Engineer: The target is a bacterial DUF4326 domain-containing protein: MTPQRIQRKRTKGWRMPPNTVSVTRPGKWGNPFTGVAAAANFKTWLAGNPVLNIHAGRPPSAEAIRAELAGKNLACWCKVGEPCHGDVLLEVANS

The starting antibody Fv, numbered sequentially along each chain, is: VH: EVQLVESGGGLVQPGGSLRLSCAASGFPDPVEVMHWVRQAPGKGLEWVAAINPKRGKTYYADSVKGRFTISADTSKNTAYLQMNSLRAEDTAVYYCSRHDHEPGMDVWGQGTLVTVSS VL: DIQMTQSPSSLSASVGDRVTITCRASQDVLFFLAWYQQKPGKAPKLLIYSATYLQSGVPSRFSGSRSGTDFTLTISSLQPEDFATYYCQQVFDLPLTFGQGTKVEIK

Structure prediction before any mutation:
């Protein structure tokens, strides 16, 4: 079973699937960046970037991401197919 | 309307000191990162320093490290640049600017002139 | 430090001309590049962020593009108010660095 990026919904009756972690703000795994480049900024920040660290502080380590998120589905508000920091976390957690 | 206003520029002798201020107003949220950028007369732009007041982190160009100190007072939404041991090559218009979460300095002040001359 | 090399240093063009300004980074900066316009006696104004995105309130005749470490600002139809100096800036690594500027003069 391959961990998936899942779109959270606000519709009545929607439930978080089992084995799924929300990666939305204001939670620990929320994307500190906004705007059209938010997912790309998140990816660069995770890899280490001194300019993005000015704004967002030090990123979580790959080890921390793997320890908490490996093997789990990641849920965020982004539509399927849209650039999303959840896809970045999914890749790092399971690689 | 969002606005950054610099003050504190003037004429000073080499070895002297000045303190620049950058007051922010009209922003819906507290400014997260403030920068100082300078421009010598007839020359290009040079980044000088940055501060994230909430995180307490400061950053400097090598040309000013050890001589300049950037600071902020979050209660006044104001950043400062303390300039010590001034040299002729520090002569410039000093701008403050905001660097939001997106790359690029989207708000700039009008600039304040610092002239270092004997 | 990352060096940003702009070309040309200056140019003259007529109203309605297509103007292209280039900027080369000395190493990869991804999309972390901004373009600014500065008129005499004024502060710089952000035109383009993240290499290709137009800042709010900037006319659509301005556009940015990236090919590797080469970046281009294009003005599709030059207007009289576009007389200014243009700067690129990398925002990828400290110290933040600007190109030396390109002065655009209207004939």

Analyst: All structures and effects on binding here are computed predictions, not measurements.

Engineer: If the first round makes the light-chain change L:L96→I, would binding suffer?

Analyst: No, it is predicted to hold steady, so leucine stays. In CDR-L3, leucine packs against target V51, while isoleucine only grazes it, and a backbone hydrogen bond from heavy-chain H:D100 to target H55 disappears. Neither contact seems essential.

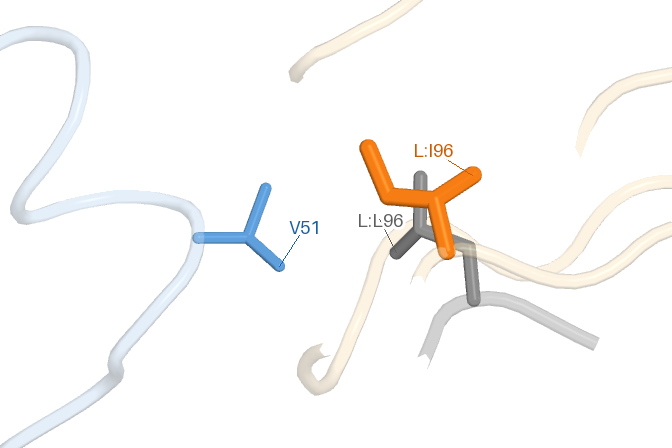
L:L96→I beside target V51, with the old side chain gray, the new one orange and target residues blue. Throughout, dashed lines are the polar contacts of just the one model drawn; the discussion ignores those that don't recur across predictions.

Engineer: Does L:F31→M reduce affinity?

Analyst: No, predicted affinity is about the same, and the change is dropped. This CDR-L1 phenylalanine rests on target A40 and N41, whereas flexible methionine finds no lasting contact. The ring's packing apparently contributes little.

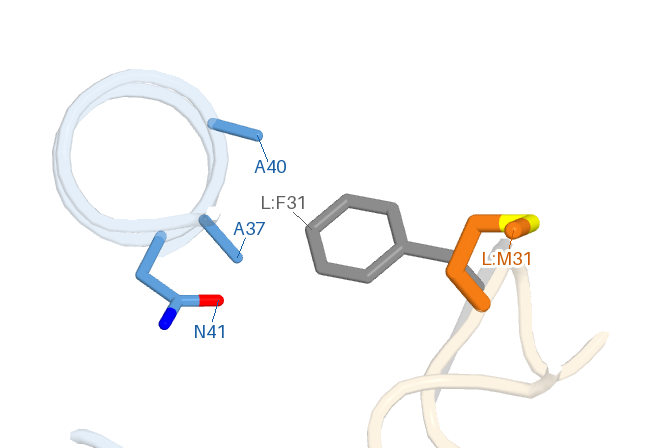
L:F31→M with target A37, A40 and N41.

Engineer: Is L:F92→L likely to be harmful?

Analyst: Yes, the prediction is far worse, with no reliable bound arrangement. L:F92 hydrogen-bonds to target N49 through its backbone, which leucine also has, so that contact doesn't explain the loss. Perhaps the ring supports the shape of CDR-L3.

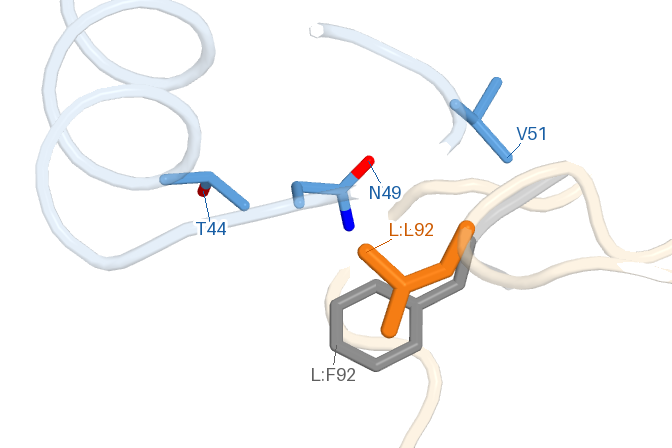
L:F92→L laid onto the earlier pose, with target T44, N49 and V51.

Engineer: Does H:E102→R make the binder stick better?

Analyst: No, predicted binding is much worse, and the binder has no convincing placement. This CDR-H3 glutamate only brushes target T34, G35 and V36. Arginine is longer and reverses the charge, and either might disturb the fit against that loop.

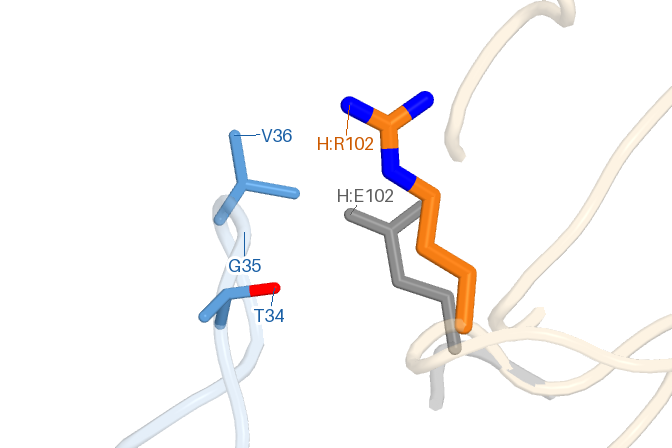
H:E102→R laid onto the earlier pose, with target T34, G35 and V36.

Engineer: With H:N52→R, would binding suffer?

Analyst: Yes, severely, according to the prediction, and no dependable complex emerges. In CDR-H2, asparagine's compact amide hydrogen-bonds to the backbone of target I54. Arginine can donate hydrogen bonds too, but is probably too long to do so here.

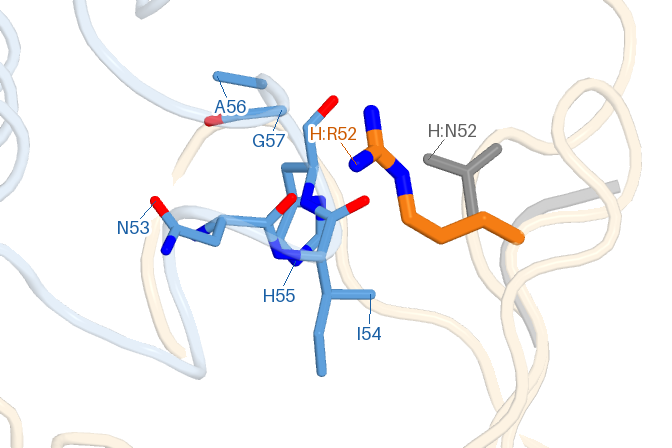
H:N52→R laid onto the earlier pose, with target N53, I54, H55, A56 and G57.

Engineer: Does L:F31→Y lower affinity?

Analyst: No, it raises predicted affinity, and this design becomes the incumbent. Phenylalanine only packs against target A40 and N41. Tyrosine still rests on A40, and adds hydrogen bonds to the backbones of A40 and N41 and the side chains of N41 and T44. Its hydroxyl plausibly satisfies polar groups on this helix that neither phenylalanine nor methionine can serve.

Elsewhere, H:E32 gains a hydrogen bond to target H55 and H:E102 one to the backbone of target V36, while L:L96 eases away from target V51.

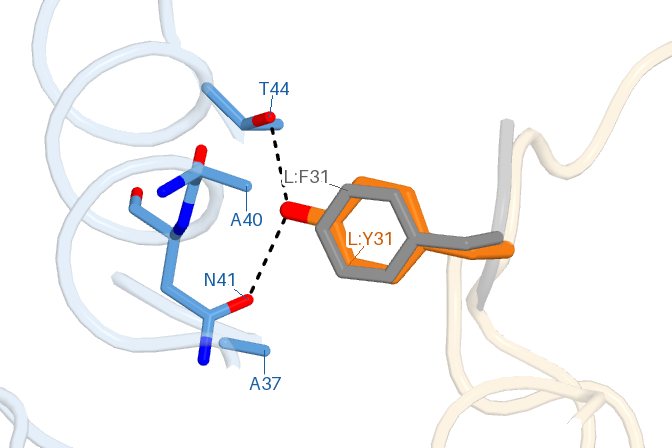
L:F31→Y with target A37, A40, N41 and T44.

Engineer: Is L:L96→N likely to hurt?

Analyst: Yes, it is predicted to be far worse than the incumbent. Both residues hardly reach target V51. H:E102 loses its bond to target V36, while H:H101 gains one to the backbone of target P32. Those shifts don't clearly explain so large a drop. Since isoleucine is tolerated, the position may need a nonpolar side chain to support the binding site.

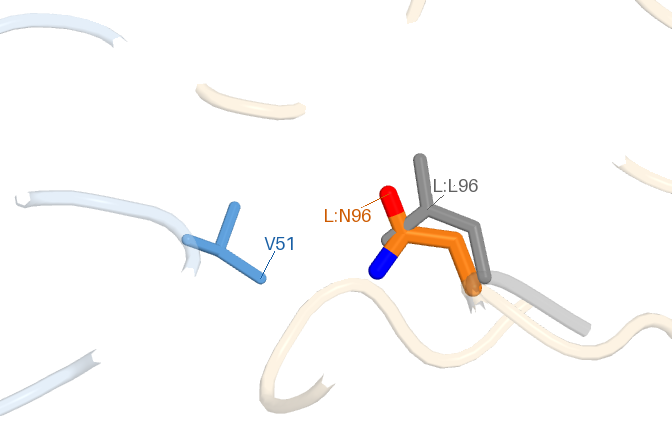
L:L96→N with target V51.

Engineer: Does L:Y53→W tighten binding?

Analyst: No, predicted binding falls sharply, leaving the binder's placement uncertain. This CDR-L2 tyrosine lies against target V36. Tryptophan is also aromatic, but its larger double ring may not fit the same space.

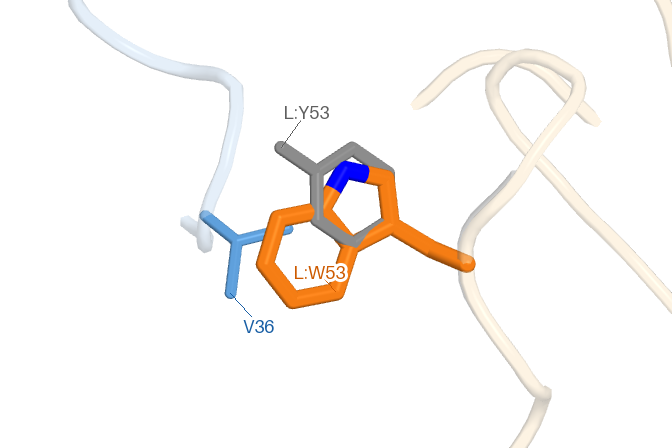
L:Y53→W laid onto the earlier pose, with target V36.

Engineer: If we make H:N52→H, would binding suffer?

Analyst: Yes, it is expected to suffer badly, with no trustworthy bound structure. In the incumbent, asparagine bonds to the backbones of target I54 and H55. Histidine is polar too, but its rigid ring likely cannot reproduce the amide's geometry.

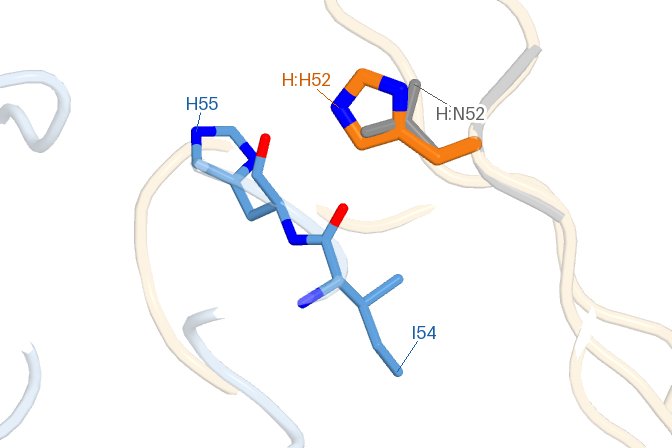
H:N52→H laid onto the earlier pose, with target I54 and H55.

Engineer: Does H:N52→R reduce affinity now that L:Y31 is present?

Analyst: Yes, predicted affinity again drops steeply, and the complex is ill defined. The tyrosine apparently cannot compensate for replacing the amide that holds the backbone of target I54 and H55.

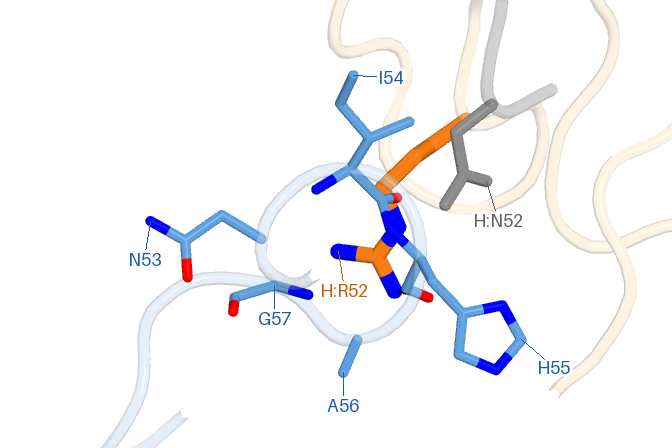
H:N52→R with target N53, I54, H55, A56 and G57.

Engineer: Is L:Y53→E likely to be harmful?

Analyst: Yes, very harmful in the prediction, which finds no secure placement. Glutamate replaces the ring against nonpolar target V36 with a charge. Taken with tryptophan, this suggests that both size and chemistry matter here.

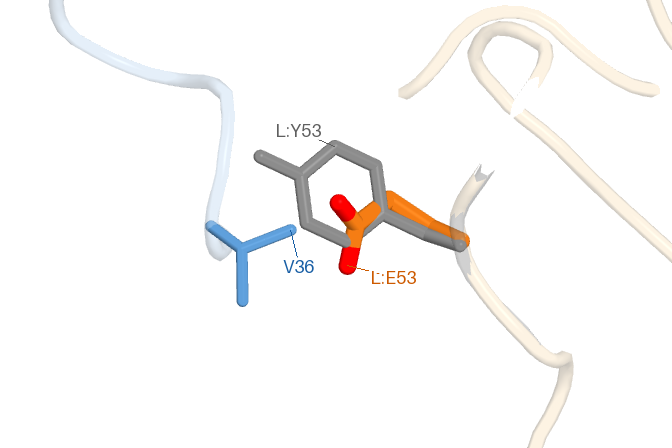
L:Y53→E laid onto the earlier pose, with target V36.

Engineer: Does L:L30→I make the binder hold on better?

Analyst: Yes, predicted binding improves, and the change joins L:Y31 in a new incumbent. Leucine only skims target T44 and isoleucine makes no persistent contact, so contacts don't explain the gain. Branching nearer the backbone might steady CDR-L1 beside the tyrosine.

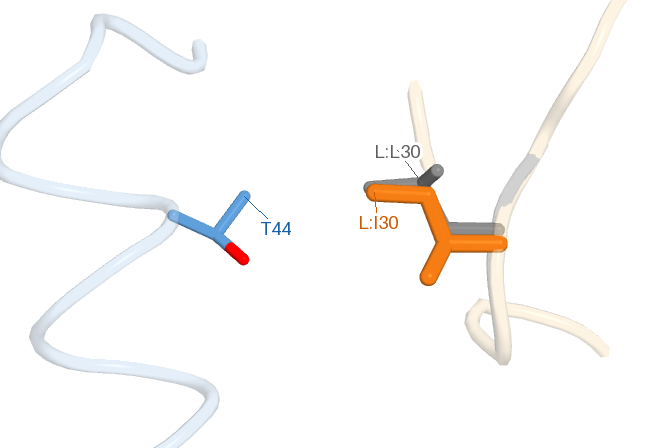
L:L30→I with target T44.

Engineer: With L:D93→V, would binding suffer?

Analyst: Yes, predicted binding is far worse. This CDR-L3 aspartate scarcely meets target P50 and V51. Valine packs against P50, while H:H101 gains packing with target F33 and L:F92 with target N49. The added contacts leave the loss unexplained, though aspartate's charge or shape may help organize the loop.

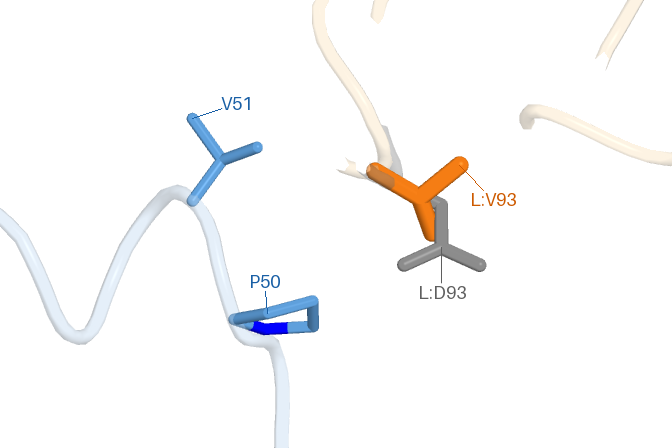
L:D93→V with target P50 and V51.

Engineer: Does H:N52→L weaken affinity?

Analyst: Yes, predicted affinity is greatly reduced, with no credible bound arrangement. Leucine is near asparagine in size, but its side chain cannot hydrogen-bond to the backbone of target I54. Alongside arginine and histidine, it suggests a need for both compactness and polarity.

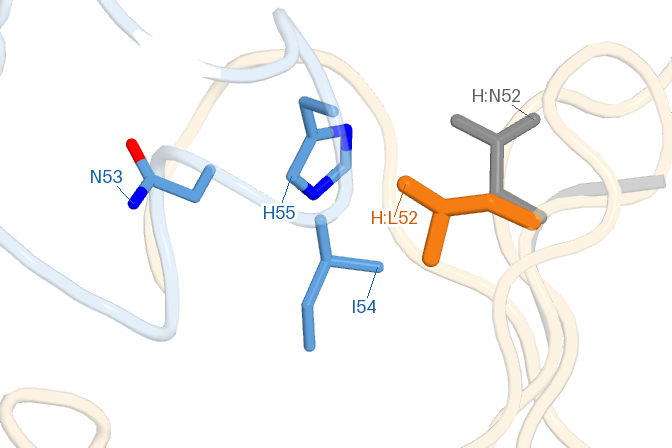
H:N52→L laid onto the earlier pose, with target N53, I54 and H55.

Engineer: Is H:P103→L likely to do harm?

Analyst: No, it is predicted to help, and is carried forward with L:I30 and L:Y31. In CDR-H3, proline makes only glancing contact with target N41. Leucine reaches target L52 and H55, probably burying surface that the short proline ring leaves uncovered. Removing proline may also let the loop adjust.

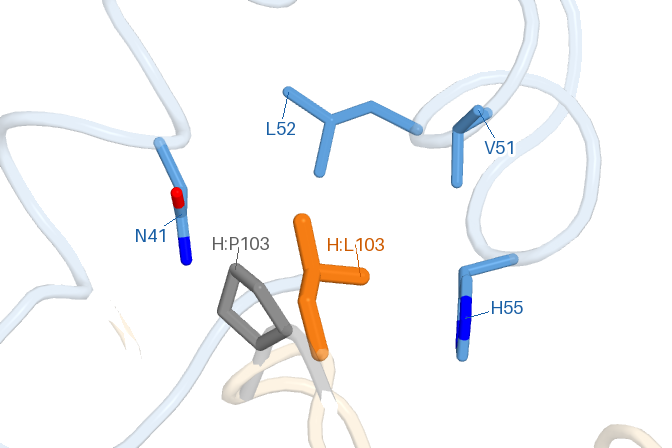
H:P103→L with target N41, V51, L52 and H55.

Engineer: Does L:Y49→G improve the grip?

Analyst: No, predicted binding is worse. This framework tyrosine packs against target V36, and glycine has no side chain to take its place. H:E102 picks up contact with target A37, but H:L103 loses target L52 and H55. The ring may therefore both cover the valine and brace CDR-H3.

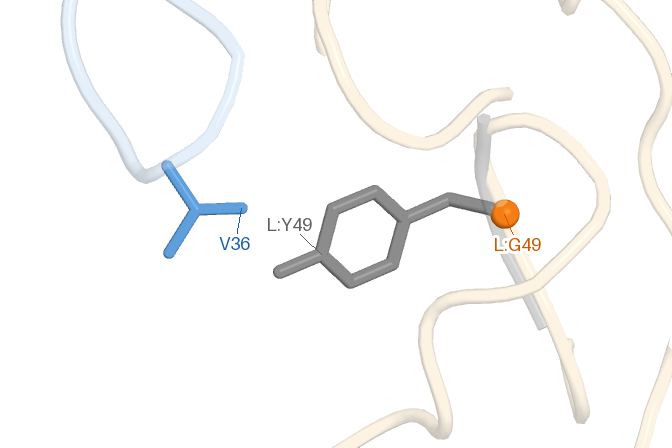
L:Y49→G with target V36.

Engineer: If L:L94→I is made, would binding suffer?

Analyst: No, predicted binding stays about level, and the incumbent stands. This CDR-L3 leucine contacts target V51 and I54, while isoleucine keeps I54 and trades V51 for P50. H:E102 loses its bond to target V36 at little apparent cost. Either branched side chain seems to suit this nonpolar patch.

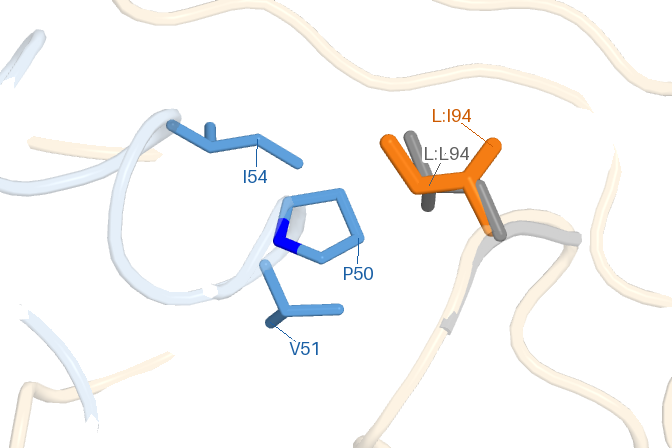
L:L94→I with target P50, V51 and I54.

Engineer: Which design is best overall?

Analyst: The one carrying L:L30→I/L:F31→Y/H:P103→L. It is predicted to bind far better than the start, with moderate confidence in the interface. Its sequence is: VH: EVQLVESGGGLVQPGGSLRLSCAASGFPDPVEVMHWVRQAPGKGLEWVAAINPKRGKTYYADSVKGRFTISADTSKNTAYLQMNSLRAEDTAVYYCSRHDHELGMDVWGQGTLVTVSS VL: DIQMTQSPSSLSASVGDRVTITCRASQDVIYFLAWYQQKPGKAPKLLIYSATYLQSGVPSRFSGSRSGTDFTLTISSLQPEDFATYYCQQVFDLPLTFGQGTKVEIK

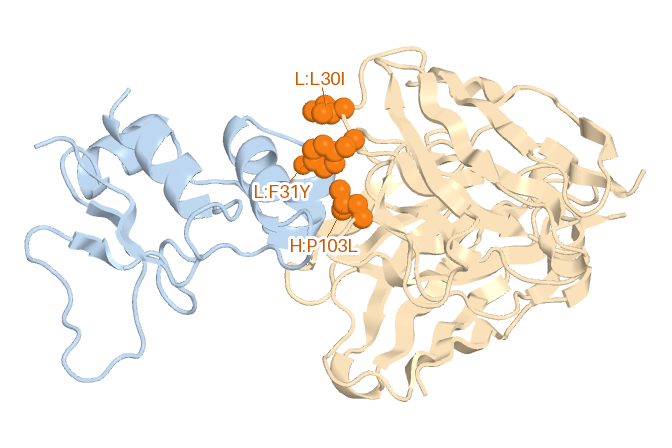
The whole final complex, target pale blue and binder pale orange, with side chains that differ from the start as orange spheres.

Engineer: What does this target want from a binder?

Analyst: The predictions favor hydrogen bonds to the target's backbone, surrounded by well-fitted nonpolar packing. Around target I54 and H55, that means a compact amide at H:52 and leucine at H:103, which also covers target L52. H:V33, H:R55, H:Y59, H:H99 and H:H101 contact this region too, but their preferences are untested.

At target A40, N41 and T44, they favor a ring with a hydroxyl at L:31, with isoleucine beside it at L:30. The untested L:F32 packs against target T44 and L52. Target V36 is best covered by tyrosines at L:49 and L:53, while leucine or isoleucine serves at L:94 and L:96.

They disfavor larger or nonpolar replacements for H:N52, tryptophan or glutamate at L:53, glycine at L:49 and asparagine at L:96. They also favor keeping L:F92, L:D93 and H:E102: a side chain with little target contact can still be costly to replace, and added contacts alone need not improve predicted binding.